Interviewer: What surface of the target does this nanobody cover?

Designer: The target is Wag31, a cell wall synthesis protein from Mycolicibacterium sp. GF69. The binder covers a loop and neighboring helices, where hydrophobic side chains mix with charged ones. Structures and outcomes here are a prediction model's presumably reasonable guesses, and none is measured.

Interviewer: The target sequence is: MADLERQLAEPRDAHDPGAGRHRLTAEEVHNVAFSKPPLFKRGYDEDEVDAFLERVETTLRDPSAAGGLKPADLDGLTFSKPPIGKRGYNEDEVDSFLRLIEIELTQRS

The starting nanobody, numbered sequentially along its chain, is: QVQLQESGGGLVQAGGSLRLSCAASGYTVSNIRIGWYRQAPGKEREFVAAIFGGGVTIYADSVKGRFTISRDNAKNTVYLQMNSLKPEDTAVYYCAATIRRSDSTDYWGQGTQVTVSS

Predicted structure:
Amino acid sequence: MADLERQLAEPRDAHDPGAGRHRLTAEEVHNVAFSKPPLFKRGYDEDEVDAFLERVETTLRDPSAAGGLKPADLDGLTFSKPPIGKRGYNEDEVDSFLRLIEIELTQRS
Amino acid sequence: QVQLQESGGGLVQAGGSLRLSCAASGYTVSNIRIGWYRQAPGKEREFVAAIFGGGVTIYADSVKGRFTISRDNAKNTVYLQMNSLKPEDTAVYYCAATIRRSDSTDYWGQGTQVTVSS
Repeated sequence: MADLERQLAEPRDAHDPGAGRHRLTAEEVHNVAFSKPPLFKRGYDEDEVDAFLERVETTLRDPSAAGGLKPADLDGLTFSKPPIGKRGYNEDEVDSFLRLIEIELTQRS
Repeated sequence: QVQLQESGGGLVQAGGSLRLSCAASGYTVSNIRIGWYRQAPGKEREFVAAIFGGGVTIYADSVKGRFTISRDNAKNTVYLQMNSLKPEDTAVYYCAATIRRSDSTDYWGQGTQVTVSS
């Protein structure tokens, strides 16, 4: 009985090793890269995404700075389509990375 | 520059597992983004999973909890472990590399066929 009670807080991770253990760093945000969207689709505007990631990077480096991002700042966040002639960043990849950012900001708040 | 070769595809029964490999040459996998994508007949290519230079991973919602991407730096290889396979997972699977966010092009492998029979 005691052994089962001590294991209550441990999830089984047989199919997803390493999931949820990584803390996102400013350096990882600085260096993140996304694929281009499929040929007939336009993704997210690169300049808008890059500007937002710079705010994330700054927040992770100095969480006490005024104007830092909070988890609520990601609610309803979206980006424009890129200009004509540019493909932008793959939307699904950006969206997936935004979820990691939201988790990290929540853990710091 | 970066050359990628996929392997490990094949025919598998629903509920089964496969592990795909993406062997890279010309660049170190620990320093770049490598992702897996798939394209079924008559569908657009879709994102599956990616691993970034720092080890951060992301997944499409349709594969979360079933697929795991990982990296073996000694073999310069990225893996996609696919569990609980469904007929909907049938596709040609591609790996692709992006060296820097500002780069205008990605580097793609040739693809490997995965067929999940019910």

Round one swaps the binder's T98→I, in CDR3. What happens?

Designer: T98 rests against target A33. The calculation disfavors isoleucine and finds no reliable binding pose. The larger side chain may crowd this loop.

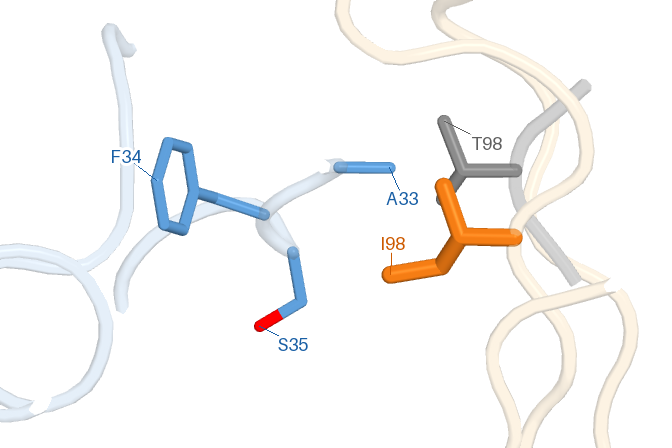
T98→I near target A33, F34 and S35, with the old side chain gray, the new one orange and target residues blue. Each close-up shows one of several predicted models, with close polar atoms joined by dashes; the discussion ignores those that don't recur across predictions.

Interviewer: What about T98→S with R100→N?

Designer: Besides T98's contact with target A33, R100 grazes that residue. The pair is disfavored, and the pose becomes uncertain. Either swap could be responsible.

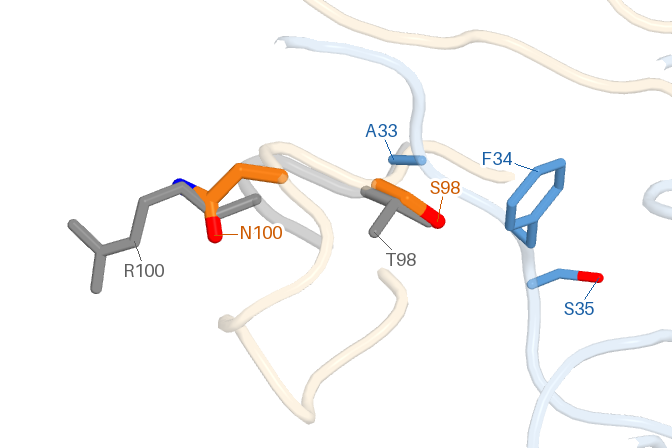
T98→S and R100→N near target A33, F34 and S35.

Interviewer: Next is R101→A, also in CDR3.

Designer: R101 hydrogen-bonds to the target backbone at V29 and V32, lies against V32, A33, F34, L53 and Y89, and forms a salt bridge with D50. Alanine is disfavored by the calculation. No dependable pose emerges, presumably because a methyl group offers neither the reach nor the charge.

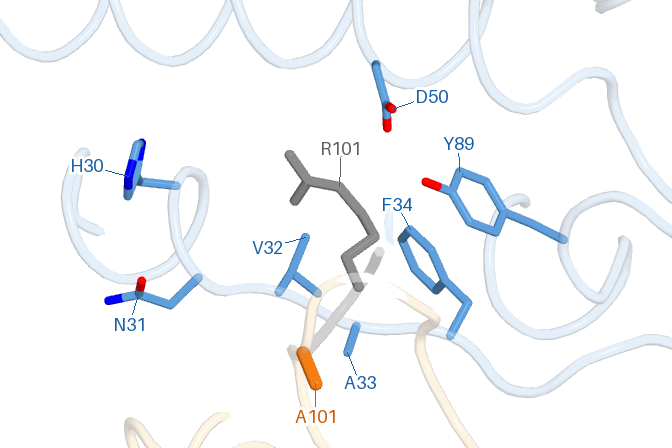
R101→A, overlaid on the earlier pose, with target V32, F34, D50 and Y89.

Interviewer: And R101→M with S104→R?

Designer: R101 has that same network, while S104 only brushes target K36. This combination is disfavored too, with no clear placement. Methionine cannot form the salt bridge, and R104 might repel K36, but their effects are inseparable here.

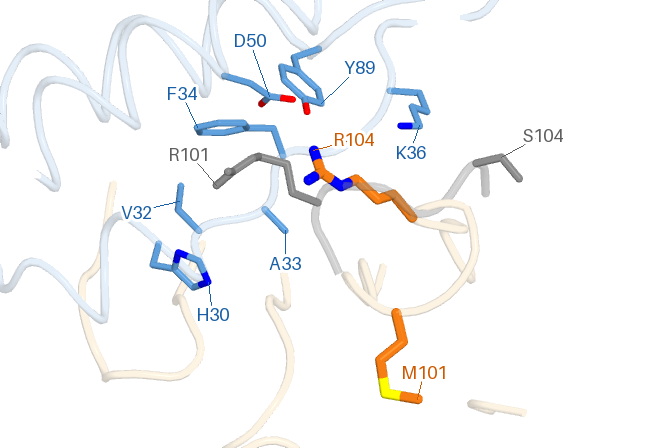
R101→M and S104→R, overlaid on the earlier pose, with target F34, K36, D50 and Y89.

Interviewer: In CDR2, how does I58→D fare?

Designer: I58 sits against E93, S96 and L100 on a target helix. The calculation disfavors aspartate and cannot place the binder with confidence. A negative charge probably suits neither oily L100 nor acidic E93.

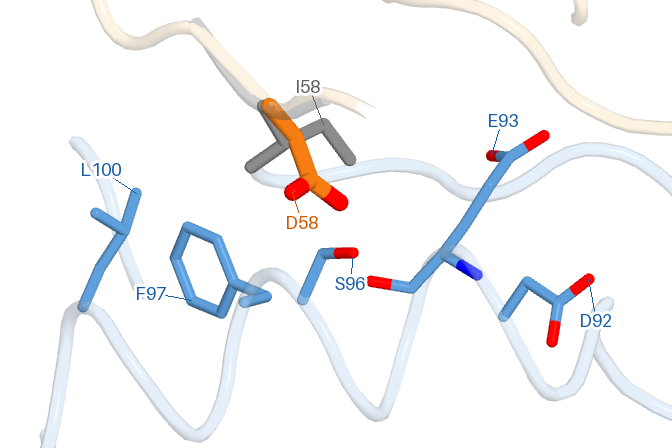
I58→D, overlaid on the earlier pose, with target E93, S96 and L100.

Interviewer: What does R33→W do in CDR1?

Designer: Binder R33 lies along target A33, F34 and S35 and pairs with E93. Tryptophan comes out disfavored, without a trustworthy pose. Its rigid double ring may fit poorly where a flexible chain lies.

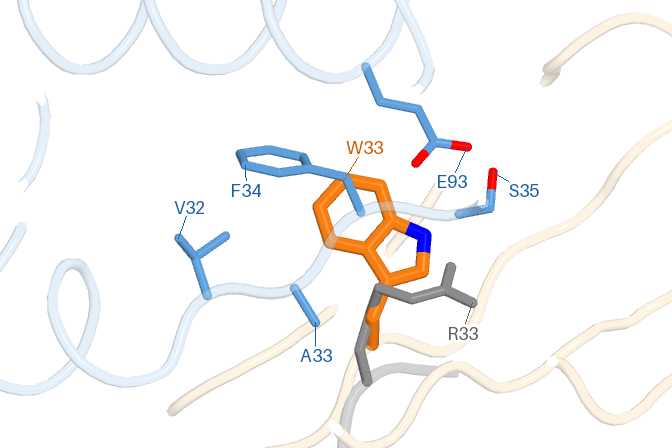
R33→W with target A33, F34, S35 and E93.

Interviewer: Back in CDR2, there is V56→R.

Designer: V56 touches target H22 and E28. Arginine is strongly favored by the calculation, and this becomes the parent sequence, the design that further swaps build on. R56 hydrogen-bonds to the backbone of H22 and R23, leans on L24 and L100, and forms a salt bridge with E28. Its length and charge likely reach partners that valine cannot, outweighing a lost hydrogen bond between binder Y59's backbone and target S96.

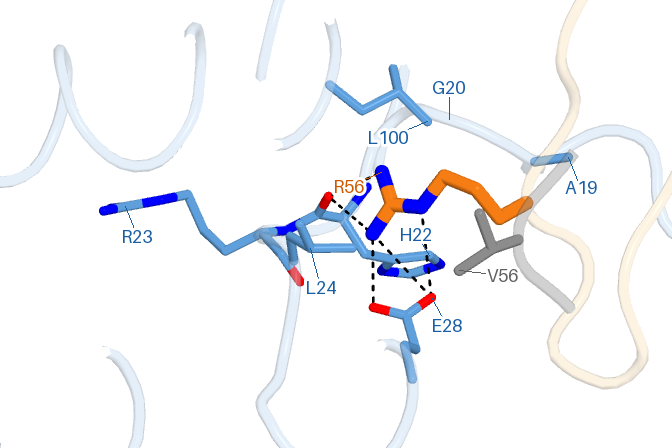
V56→R with target H22, R23, L24, E28 and L100.

Interviewer: On that parent, what about R101→Q?

Designer: R101 keeps its contacts and now also bonds to target H30's backbone. The calculation strongly disfavors glutamine, leaving the pose unresolved. Glutamine can donate hydrogen bonds, but it is shorter and neutral, so polarity alone seems insufficient.

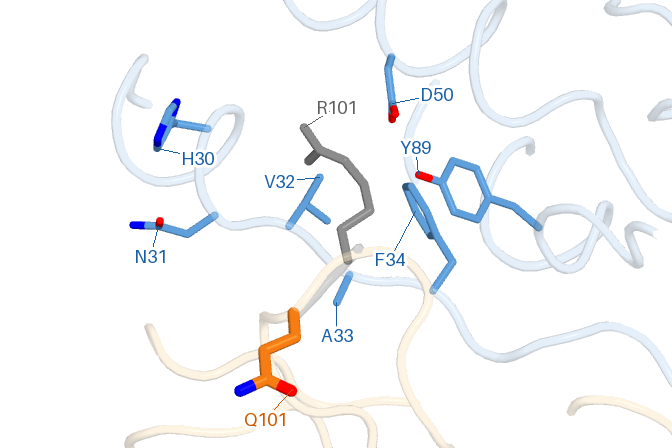
R101→Q, overlaid on the earlier pose, with target H30, V32, D50 and Y89.

Interviewer: The next round has F52→G, in CDR2.

Designer: F52 nestles against target V32 and F97. Glycine is heavily disfavored. It makes no lasting contact, the binder shifts, and binder R33 leaves target S35. The ring probably fills a hydrophobic gap between the target's loop and helix.

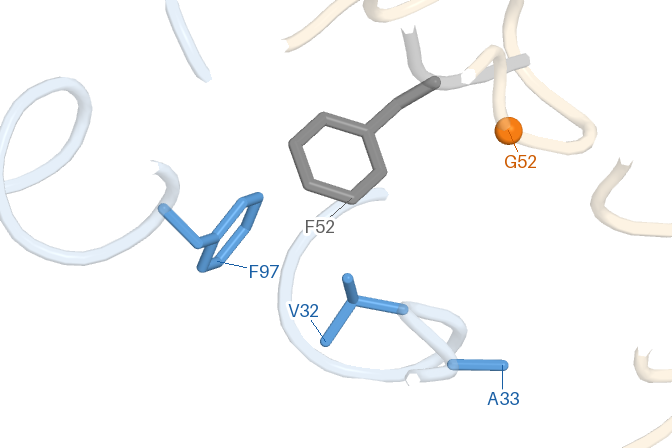
F52→G with target V32, A33 and F97.

Interviewer: How about R101→M alone?

Designer: R101 again links the target loop's backbone, the hydrophobic residues around it and D50. Methionine is disfavored by a wide margin, with no reliable pose. A long nonpolar chain apparently cannot replace arginine's charged, hydrogen-bonding tip.

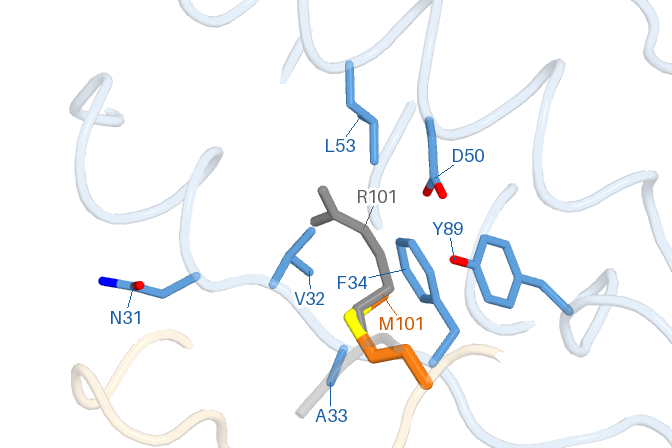
R101→M with target V32, F34, D50, L53 and Y89.

Interviewer: And G55→L, in CDR2?

Designer: G55 has no persistent contact with the target. The calculation disfavors leucine, which gains none either. The contacts don't explain this, though glycine may allow a backbone turn that leucine strains.

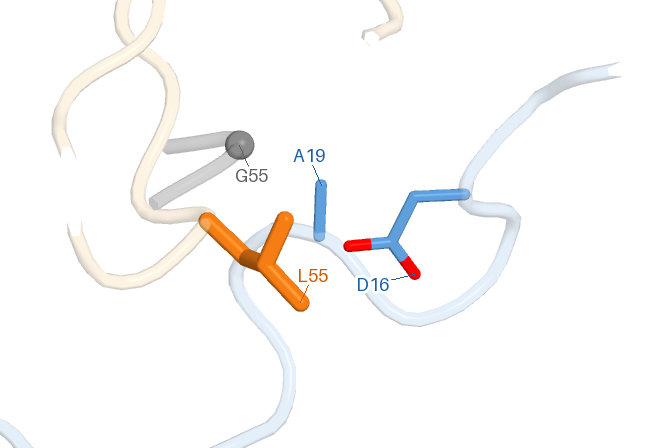
G55→L near target D16 and A19.

Interviewer: What comes of I58→L?

Designer: I58 still meets target E93, S96 and L100. Leucine is disfavored. It keeps S96 and L100 but trades E93 for F97, while binder R33 gains a hydrogen bond to target A33's backbone and loses S35. Since the two side chains are isomers, shape seems to matter here.

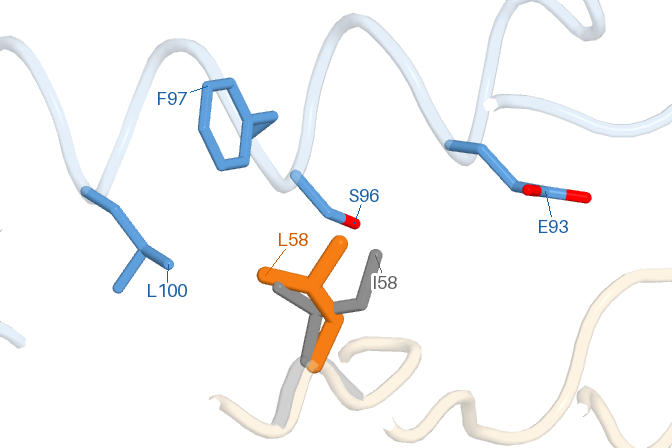
I58→L, with the old binder overlaid on the new pose, beside target E93, S96, F97 and L100.

Interviewer: Now take R33→M with S102→R.

Designer: Binder R33 touches target A33 and S35 and pairs with E93, while S102, in CDR3, has no stable partner. The calculation favors the pair, which joins R56 in the parent sequence. The pose shifts, and M33 rests on target A33 and F34, giving up the salt bridge. R102 lies against E46 and forms salt bridges with E46, D47 and D50, although target K86 puts a like charge nearby. Engaging that acidic patch plausibly helps, but neither swap appears alone, so the credit stays with the pair.

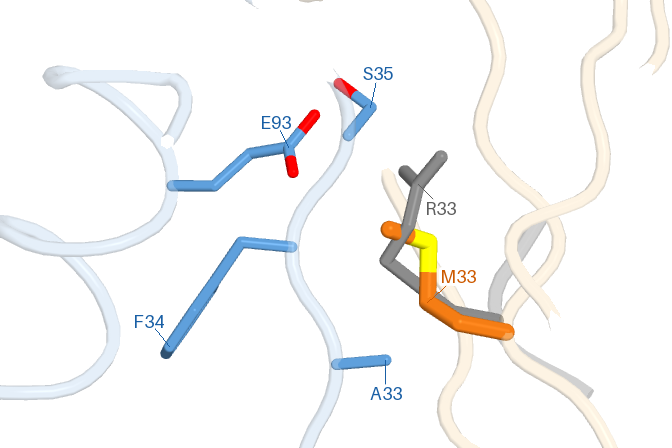
R33→M with target A33, F34, S35 and E93.

Interviewer: What follows from I58→V with R102→Y?

Designer: I58 lies on the target's E93, S96 and L100, and R102 engages the acidic patch. Together the swaps are strongly disfavored, and no convincing pose remains. Tyrosine lacks the positive charge and valine shortens the hydrophobic contact, so either or both could matter.

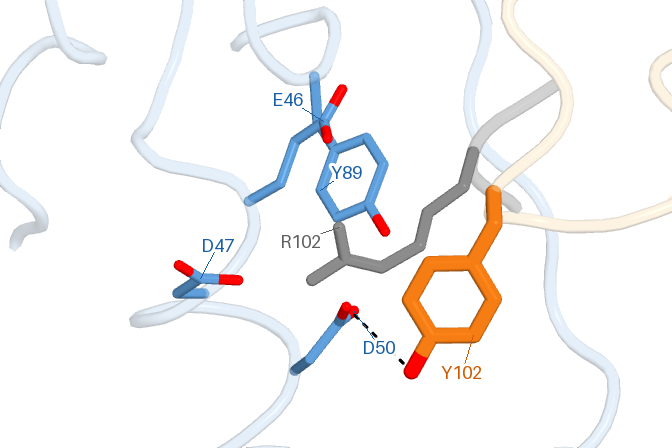
R102→Y with target E46, D47, D50 and Y89.

Interviewer: And F52→A?

Designer: F52 still contacts target V32 and F97. The calculation disfavors alanine sharply and gives no firm placement. Like glycine, it is probably too small to cover them.

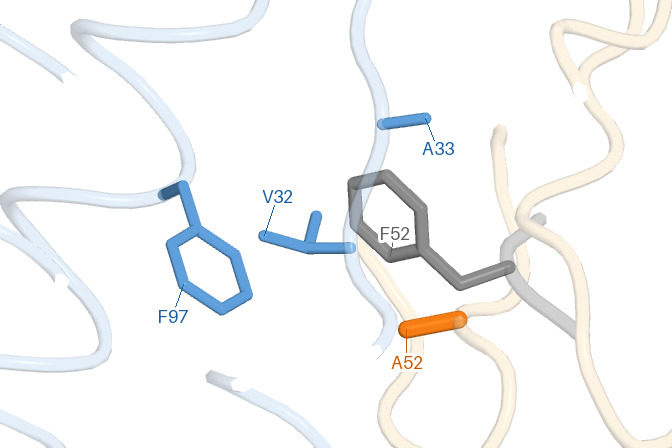
F52→A with target V32, A33 and F97.

Interviewer: How does I58→G with R101→Y turn out?

Designer: I58 has its helix contacts, and R101 holds the target's V29 and V32 backbone, D50 and the hydrophobic residues nearby. This pair is heavily disfavored, with the pose uncertain. Glycine removes a side chain and tyrosine removes a charge, and the result cannot apportion the loss.

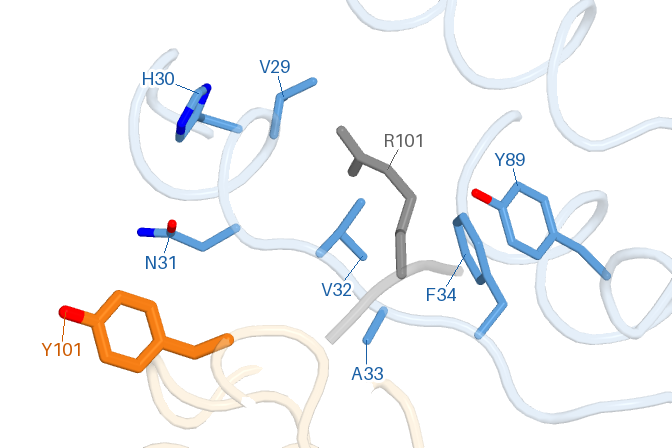
R101→Y, overlaid on the earlier pose, with target V29, V32, F34 and Y89.

Interviewer: What about T98→V?

Designer: In this parent, T98 touches target F34. Valine is favored by the calculation and is carried forward. The pose shifts, and V98 meets A33, F34 and S35. Replacing threonine's hydroxyl with a methyl adds hydrophobic surface at nearly the same size, which may suit this loop. Isoleucine's loss could reflect its extra bulk, though it comes in a different parent.

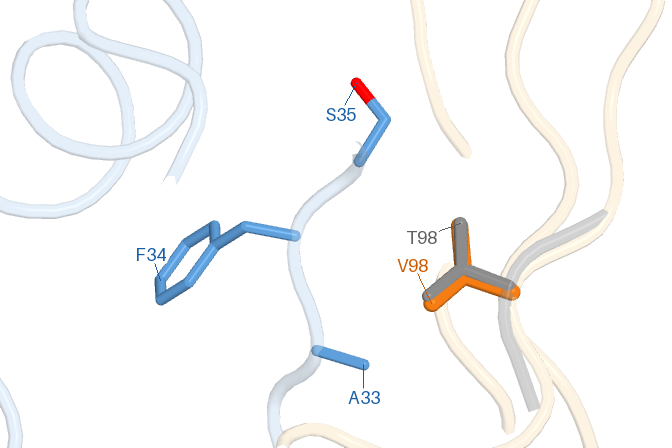
T98→V, with the old binder overlaid on the new pose, beside target A33, F34 and S35.

Interviewer: Which design is best overall?

Designer: The one carrying R33→M, V56→R, T98→V and S102→R. The calculation favors it strongly over the start, and its predicted interface is confident.

Its sequence is: QVQLQESGGGLVQAGGSLRLSCAASGYTVSNIMIGWYRQAPGKEREFVAAIFGGGRTIYADSVKGRFTISRDNAKNTVYLQMNSLKPEDTAVYYCAAVIRRRDSTDYWGQGTQVTVSS

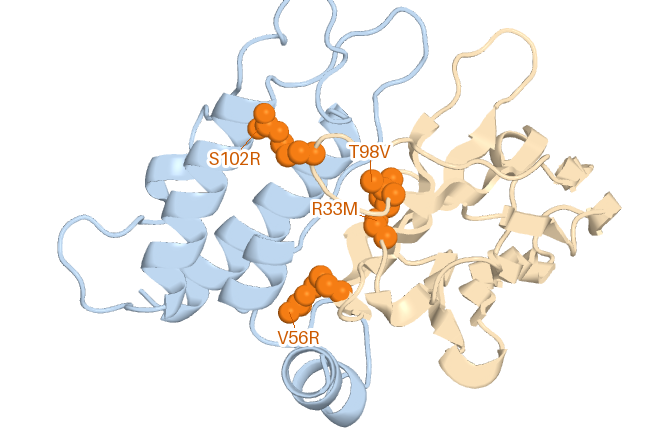
The final complex, with the target pale blue, the binder pale orange and side chains that differ from the start as orange spheres.

Interviewer: So what does this target want from a binder?

Designer: The predictions favor arginines that reach acidic residues and exposed backbone. Binder R101 serves target D50 and the V29 to V32 backbone, while R56 serves E28 and the H22 and R23 backbone. R102 meets E46, D47 and D50, though its gain comes together with M33.

They also favor well-fitted hydrophobic side chains: a large ring at binder 52 against target V32 and F97, isoleucine at 58 against S96 and L100, and compact valine at 98 against A33 to S35.

Other binder contacts persist without being varied: Y37 with target S35 and E93, F47 with D92 and E93, E44 with K41, D61 with R99, and D106 with S35 and K36.

In the binder, the predictions argue against replacing R101, shrinking F52, putting aspartate or even leucine at 58, and placing tryptophan at 33, leucine at 55 or isoleucine at 98.